Q: The target is a CBS domain-containing protein: MIAQEFKDFLKPLLKDALTPAEELAIFIDTHKTDHVMLLLANNGFSRVPVLTKDKKYVGTISMSDIVKYQKEEGVDNEKLAALDISYMTNGSYATVSPNADLTEVMHKLVDANFLPVVEADGTFLGIITRKTILKALNNLLHEFTNDYTLTKK

The starting design is a 66-residue minibinder: DDERIIRVLEEFAEDGLFGTIKNLLRYLAEQGRISRRIYEYARRRFGDNPRLREVLEELREYLRRQ

A model of the two together, with the target as the first chain:
């Protein structure tokens, strides 16, 4: 459990941690796999949010998701290229609400490089990354004693 | 190839995905894969889009140095 004093110190920093959706690469779930692979292959390792045309969150997609789908379904390259990415979009990738507390965010970032921030109605707000959280924690470690005295028990 | 990249850019533009377009253009420039043809397409298609103005100037400077 994270001490409330740390949560209070970090809260304003975490508010600024959101990378807004309009700044991100995103795909639409009806985009064709070969078009999506052009971007994913060129970034090599990026995982990208997938939305509907109405900009509601569906999941994320990576080259690993595409390769896994192709292997499990046994489709050839020509068939794969013509499919909508909805067939292989990963709906199980961890997300958080805009109201998630630091404990939830930290736990989920152990295994995820970033977390989509999604409202209850499915609206995609953006992402929180490990990098942004690490910067906030680094700020905590350097600035905490400006506001608090640490005493060894 | 250039034609495939241009078709992808147009598809994303039709869906209003200008963040995706910006990231693709910047990535292609970083990889040395921006041709004059792709740049001229992007300038004509997105020249009036303030979200893309900065990346278009980056691409222009990249091509000037080639």
């Amino acid at each position: 459990m994270i001490a409330q004093e740390f949560k209070d110190f970090l809260k304003p920093l975490l508010k600024d941690a959101l990378t807004p959706a309009e700044e991100l690469a995103i795909f639409i779930d009806t985009h064709k796999t070969d078009h999506v692979m052009l971007l994913l292959a060129n970034n090599g390792f990026s995982r990208v949010p997938v939305l509907t045309k109405d900009k509601k969150y569906v999941g994320t997609i990576s080259m690993s998701d595409i390769v896994k789908y192709q292997k499990e379904e046994g489709v050839d390259n020509e068939k794969l290229a013509a499919l909508d990415i909805s067939y292989m979009t990963n709906g199980s990738y961890a997300t958080v609400s805009p109201n998630a507390d630091l404990t939830e965010v930290m736990h989920k970032l152990v295994d995820a490089n970033f977390l989509p921030v999604v409202e209850a109605d499915g609206t995609f707000l953006g992402i929180i990354t490990r990098k942004t959280i690490l910067k906030a924690l680094n700020n905590l470690l350097h600035e905490f004693t400006n506001d608090y005295t640490l005493t060894k028990k | 190839d250039d034609e495939r990249i241009i078709r992808v850019l147009e598809e994303f533009a039709e869906d209003g995905l200008f963040g995706t377009i910006k990231n693709l253009l910047r990535y292609l420039a970083e990889q040395g894969r921006i041709s004059r043809r792709i740049y001229e397409y992007a300038r004509r298609r997105f020249g009036d889009n303030p979200r893309l103005r900065e990346v278009l100037e980056e691409l222009r400077e990249y091509l000037r140095r080639q």

Where do they meet?

A: The binder's first two helices and their connecting loop cover the target from about Glu22 to Phe45, a stretch of loop and helix, with target Lys53 and Lys55 nearby. All structures and outcomes here come from comparing computed predictions, not from measurements.

Q: Which way does affinity move with serine in place of the binder's Glu11 and tyrosine in place of Thr20?

A: Sharply downward, as predicted. Glu11 originally hydrogen-bonds to target His35, and Thr20 to the backbone of target Ile26. The variant cannot be placed reliably, so its contacts offer no explanation.

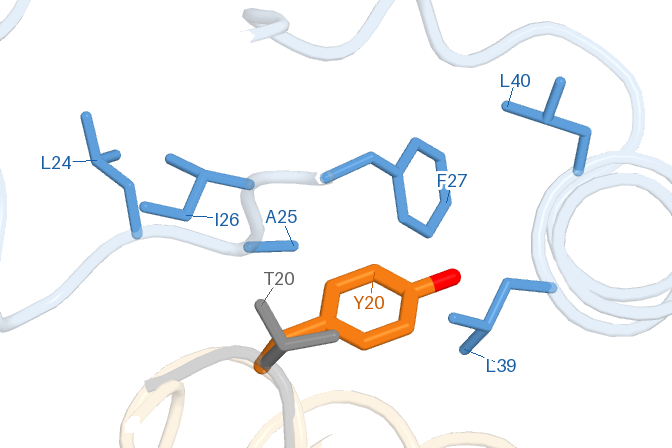
Tyrosine in place of Thr20, overlaid on the earlier pose near target Ile26 and Phe27, with the old side chain gray, the new orange and target residues blue. Only one of the repeated predictions is pictured each time, with dashes for its possible hydrogen bonds; the text follows the consensus of the predictions, so the two can differ.

Q: Would histidine in place of Asn23 loosen the grip?

A: No, the modelled grip tightens, and this becomes the current lead. Histidine keeps the hydrogen bond to target Glu23's backbone and adds contact with target Ala25 and Phe45. Its ring probably covers that nonpolar patch better than an amide.

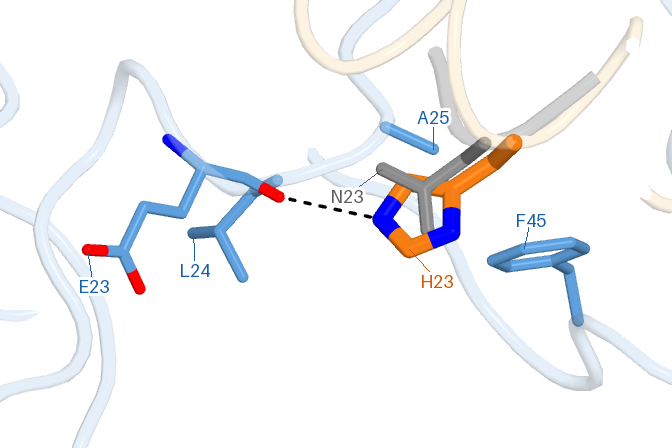
Histidine in place of Asn23, beside target Glu23, Ala25 and Phe45.

Q: Would tyrosine in place of Val8 bind any differently from the current lead?

A: Yes, more weakly in the prediction. Both side chains rest against target His35 and Leu38, so the larger ring may fit poorly between the helices.

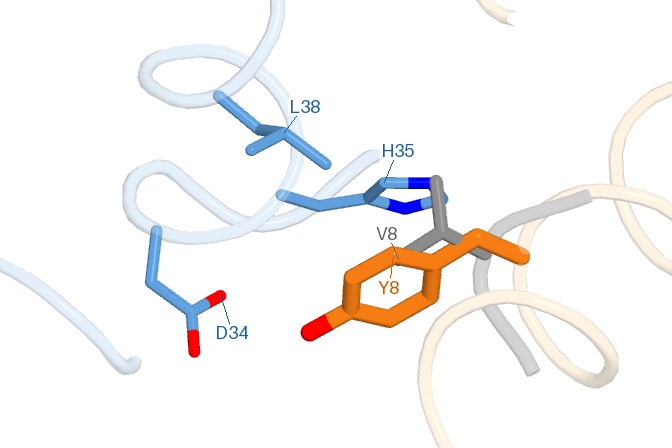
Tyrosine in place of Val8, beside target His35 and Leu38.

Q: Does that tyrosine help alongside phenylalanine in place of Arg33?

A: No, predicted binding is worse than the lead's. Tyr8 now hydrogen-bonds to target Asp34, while binder loop position 33 loses its faint touch on target Leu38. An extra hydrogen bond guarantees nothing.

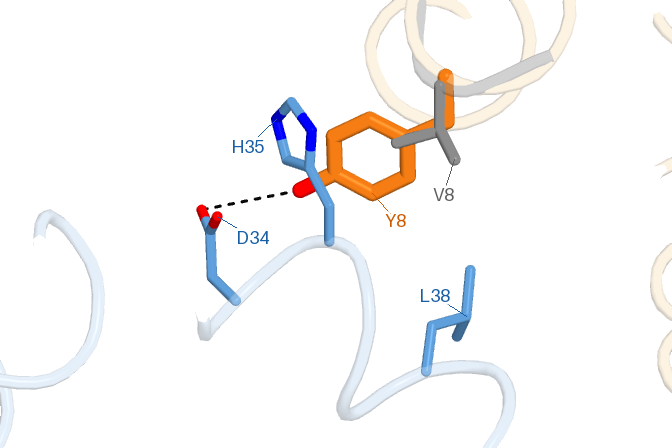
Tyrosine in place of Val8, beside target Asp34, His35 and Leu38.

Q: What's the likely effect of glutamine in place of Val8 and asparagine in place of Tyr27?

A: A predicted loss in binding. Gln8 only grazes the target, Asn27 trades contact with target Asn42 for a hydrogen bond to the neighbouring Asn43 backbone, and binder Arg4 loses its salt bridge to target Asp34. Reduced packing may be responsible.

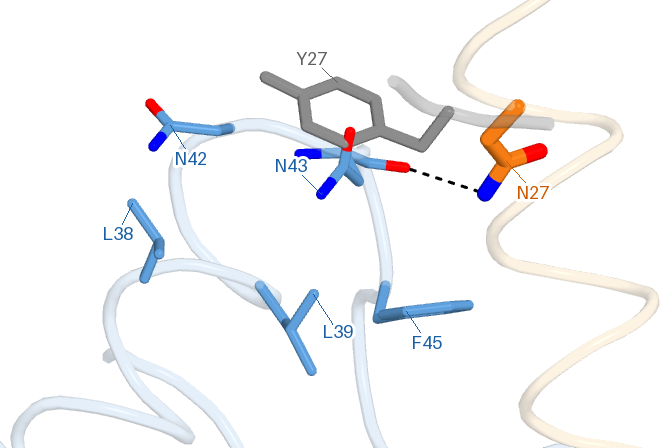
Asparagine in place of Tyr27, near target Asn42 and Asn43.

Q: Where does affinity go with serine in place of Phe12, isoleucine in place of Leu17 and threonine in place of Tyr27?

A: Far downward, by prediction. Ser12 abandons target Phe27 and His31, Thr27 shifts to target Asn43, and Arg4's salt bridge disappears. Ile17 retains leucine's partners. Losing aromatic surface plausibly hurts, though no substitution is isolated.

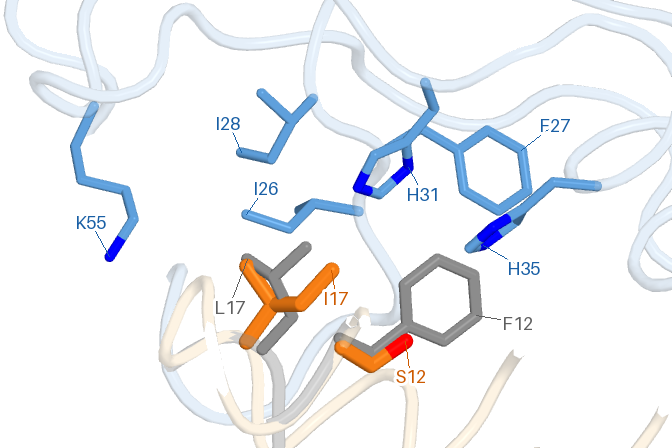
Isoleucine in place of Leu17 and serine in place of Phe12, near target Ile26, Phe27 and His31.

Q: Would glutamine in place of Phe12 and methionine in place of Leu17 cost grip?

A: Yes, it is expected to loosen. Met17 still meets target Ile26 and Ile28, but Gln12 leaves target Phe27 and His31 for Leu39. New contacts elsewhere apparently fail to compensate.

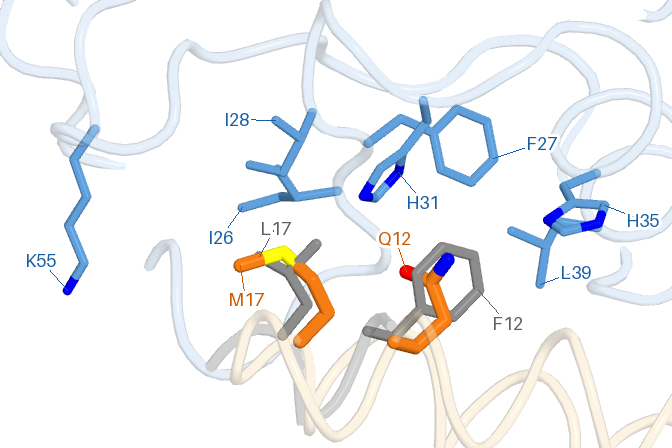
Methionine in place of Leu17 and glutamine in place of Phe12, near target Phe27, Ile28 and Leu39.

Q: Would tyrosine in place of Leu17 and glycine in place of Tyr27 alter binding?

A: Yes, it is predicted to be much weaker. Tyr17 keeps both target isoleucines, but Gly27 hardly reaches target Asn42, which binder Leu28 and Gln31 now contact. Glycine may also destabilize the second helix.

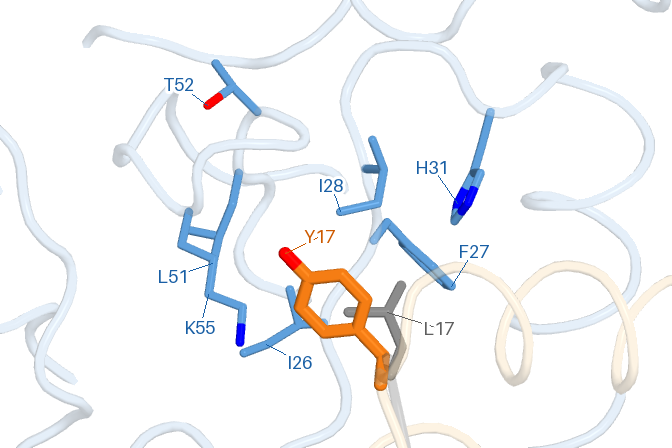
Tyrosine in place of Leu17, beside target Ile26 and Ile28.

Q: Does the binder stick better with lysine in place of Asp15 and methionine in place of Arg33?

A: No, computed binding is far worse. Lys15 still touches target Ile28 but loses hydrogen bonds to target His31 and Lys55 and the salt bridge to target Lys53. Met33 makes no lasting contact. Repulsion between lysines is a plausible cause.

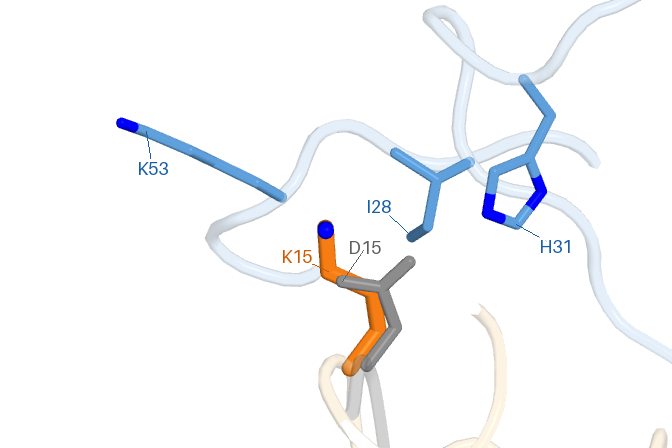
Lysine in place of Asp15, near target Ile28, His31 and Lys53.

Q: What should I expect from arginine in place of Thr20?

A: A large predicted loss, with no dependable placement on the target. Thr20 hydrogen-bonds to the target backbone at Leu24 and Ile26 and nestles against target Phe27. Such a close approach probably leaves no room for arginine.

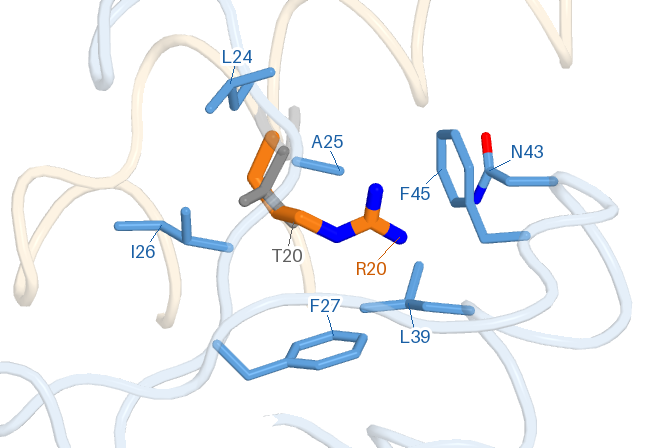
Arginine in place of Thr20, near target Leu24, Ile26 and Phe27.

Q: Which way does affinity move with threonine in place of Phe12 and leucine in place of Thr20?

A: Steeply downward in the prediction, and the arrangement is again uncertain. This step removes both an aromatic ring and a hydrogen-bonding hydroxyl beside target Phe27; either could matter.

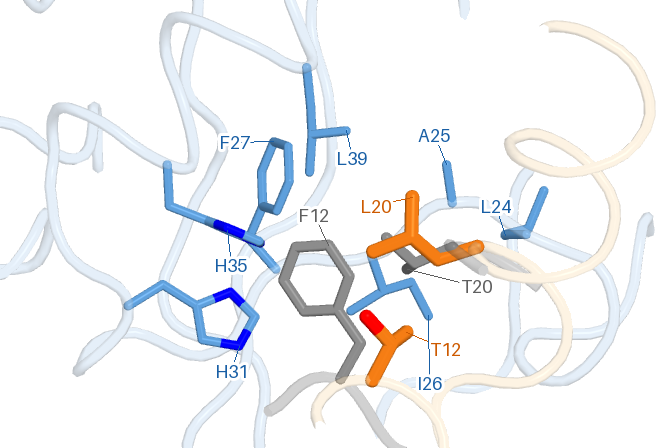
Leucine in place of Thr20 and threonine in place of Phe12, near target Ile26, Phe27 and His31.

Q: Would valine in place of Ile21 and isoleucine in place of Ala29 weaken the grip?

A: No, the predicted grip tightens, and both join His23 in the current lead. Neither second-helix position steadily touches the target before or after, so contacts don't explain the gain.

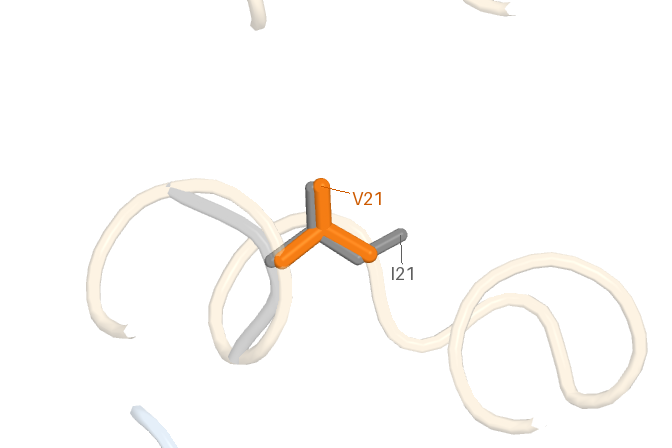
Valine in place of Ile21, with no target residue close enough to draw.

Q: Would binding differ with asparagine in place of both Val8 and Tyr27, and serine in place of Glu11?

A: Yes, it is modelled as far weaker. Asn8 keeps valine's partners, Ser11 loses the hydrogen bond to target His35, and Asn27 moves from target Asn42 to Asn43. Serine may be too short, but the blame can't be divided.

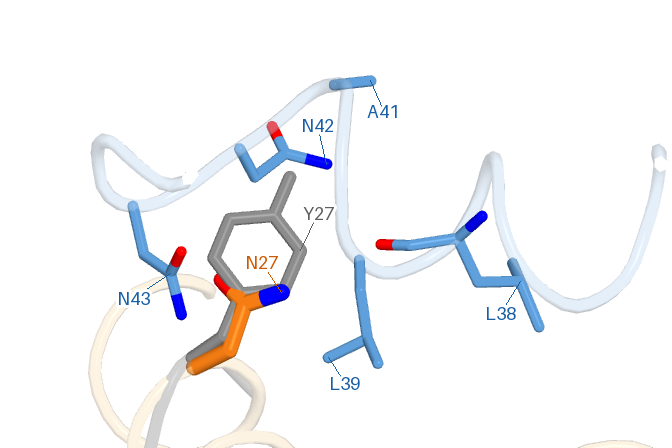
Asparagine in place of Tyr27, near target Ala41, Asn42 and Asn43.

Q: Does binding improve with leucine in place of Glu11 and histidine in place of both Asp15 and Tyr27?

A: No, predicted binding stays about level, and the lead stands. Hydrogen bonds to target His31 and His35 vanish, but Leu11 lies against both rings and His15 keeps target Ile28 and Lys55. His27 reaches target Leu39 and hydrogen-bonds to target Ala41's backbone. Gains and losses may cancel.

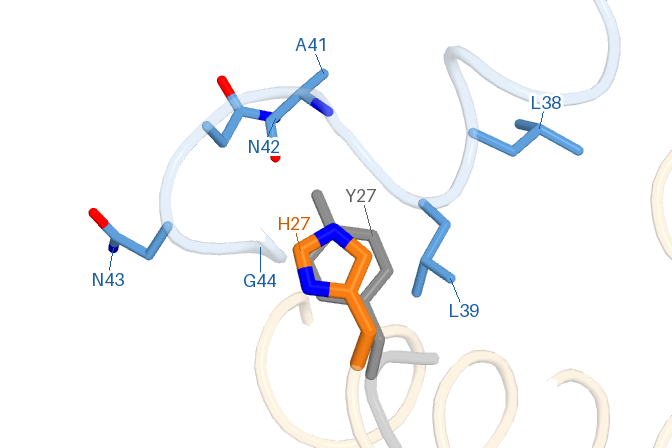
Histidine in place of Tyr27, near target Leu39, Ala41 and Asn42.

Q: What's the likely effect of leucine in place of Arg4, tyrosine in place of Phe12 and phenylalanine in place of His23?

A: No real predicted change, so none is kept. Leu4 loses target Asp34, and Phe23 loses the bond to target Glu23 while covering the same nonpolar patch. Tyr12 preserves the ring contacts and hydrogen-bonds to target His35's backbone, perhaps compensating.

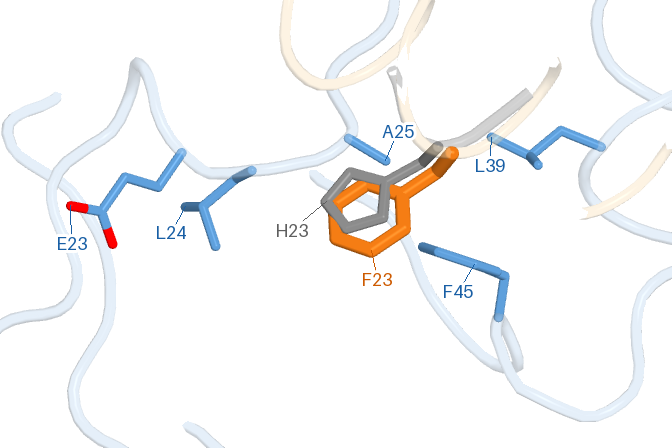
Phenylalanine in place of His23, beside target Leu24, Ala25 and Phe45.

Q: Where does affinity go with serine in place of Arg7, alanine in place of Val8 and arginine in place of Glu30?

A: Upward, as modelled, making this the current lead. Ser7 gains a hydrogen bond to target His35, Ala8 keeps that histidine but leaves target Leu38, and position 30 loses a marginal contact. Binder Ile5 now meets that leucine, and Glu11 bonds to target Lys32's backbone. Smaller side chains may let the first helix settle closer.

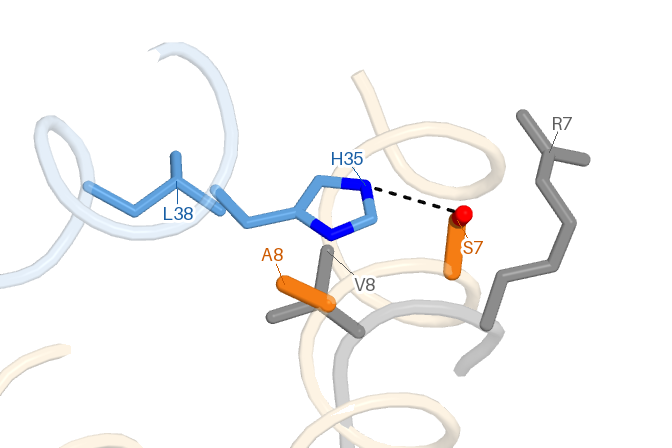
Alanine in place of Val8 and serine in place of Arg7, near target His35 and Leu38.

Q: Which design is best overall?

A: That one, with a confident modelled interface and far better predicted binding than the start. It carries Ser7, Ala8, Val21, His23, Ile29 and Arg30: DDERIISALEEFAEDGLFGTVKHLLRYLIRQGRISRRIYEYARRRFGDNPRLREVLEELREYLRRQ

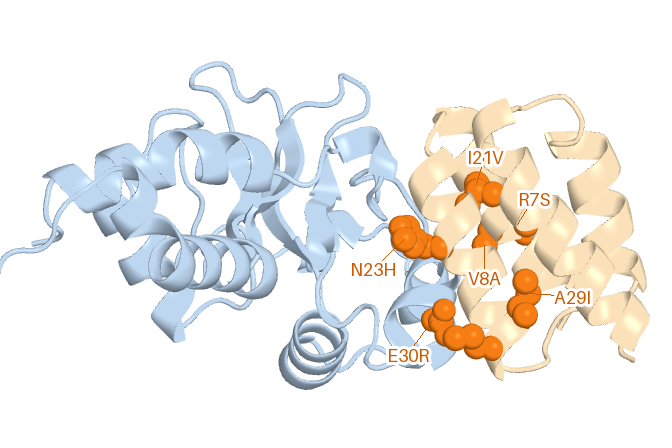
The final complex, with the target pale blue, the binder pale orange and changed side chains as orange spheres.

Q: What does this target want from a binder?

A: Single substitutions give the clearest evidence: the predictions favor compact Thr20 against the target backbone, histidine at 23 over the nonpolar patch, and a small residue at 8.

Less directly, they favor aromatic rings at binder positions 12 and 27, hydrophobic Leu17 against the target isoleucines, Asp15 near target Lys53, and Ser7 plus a side chain at 11 long enough to reach target His35. Arg4's salt bridge appears dispensable in some combinations, and positions outside the interface can matter too.

They disfavor bulk at 8 or 20, lysine at 15, and trading the rings at 12 or 27 for small or polar nonaromatic residues.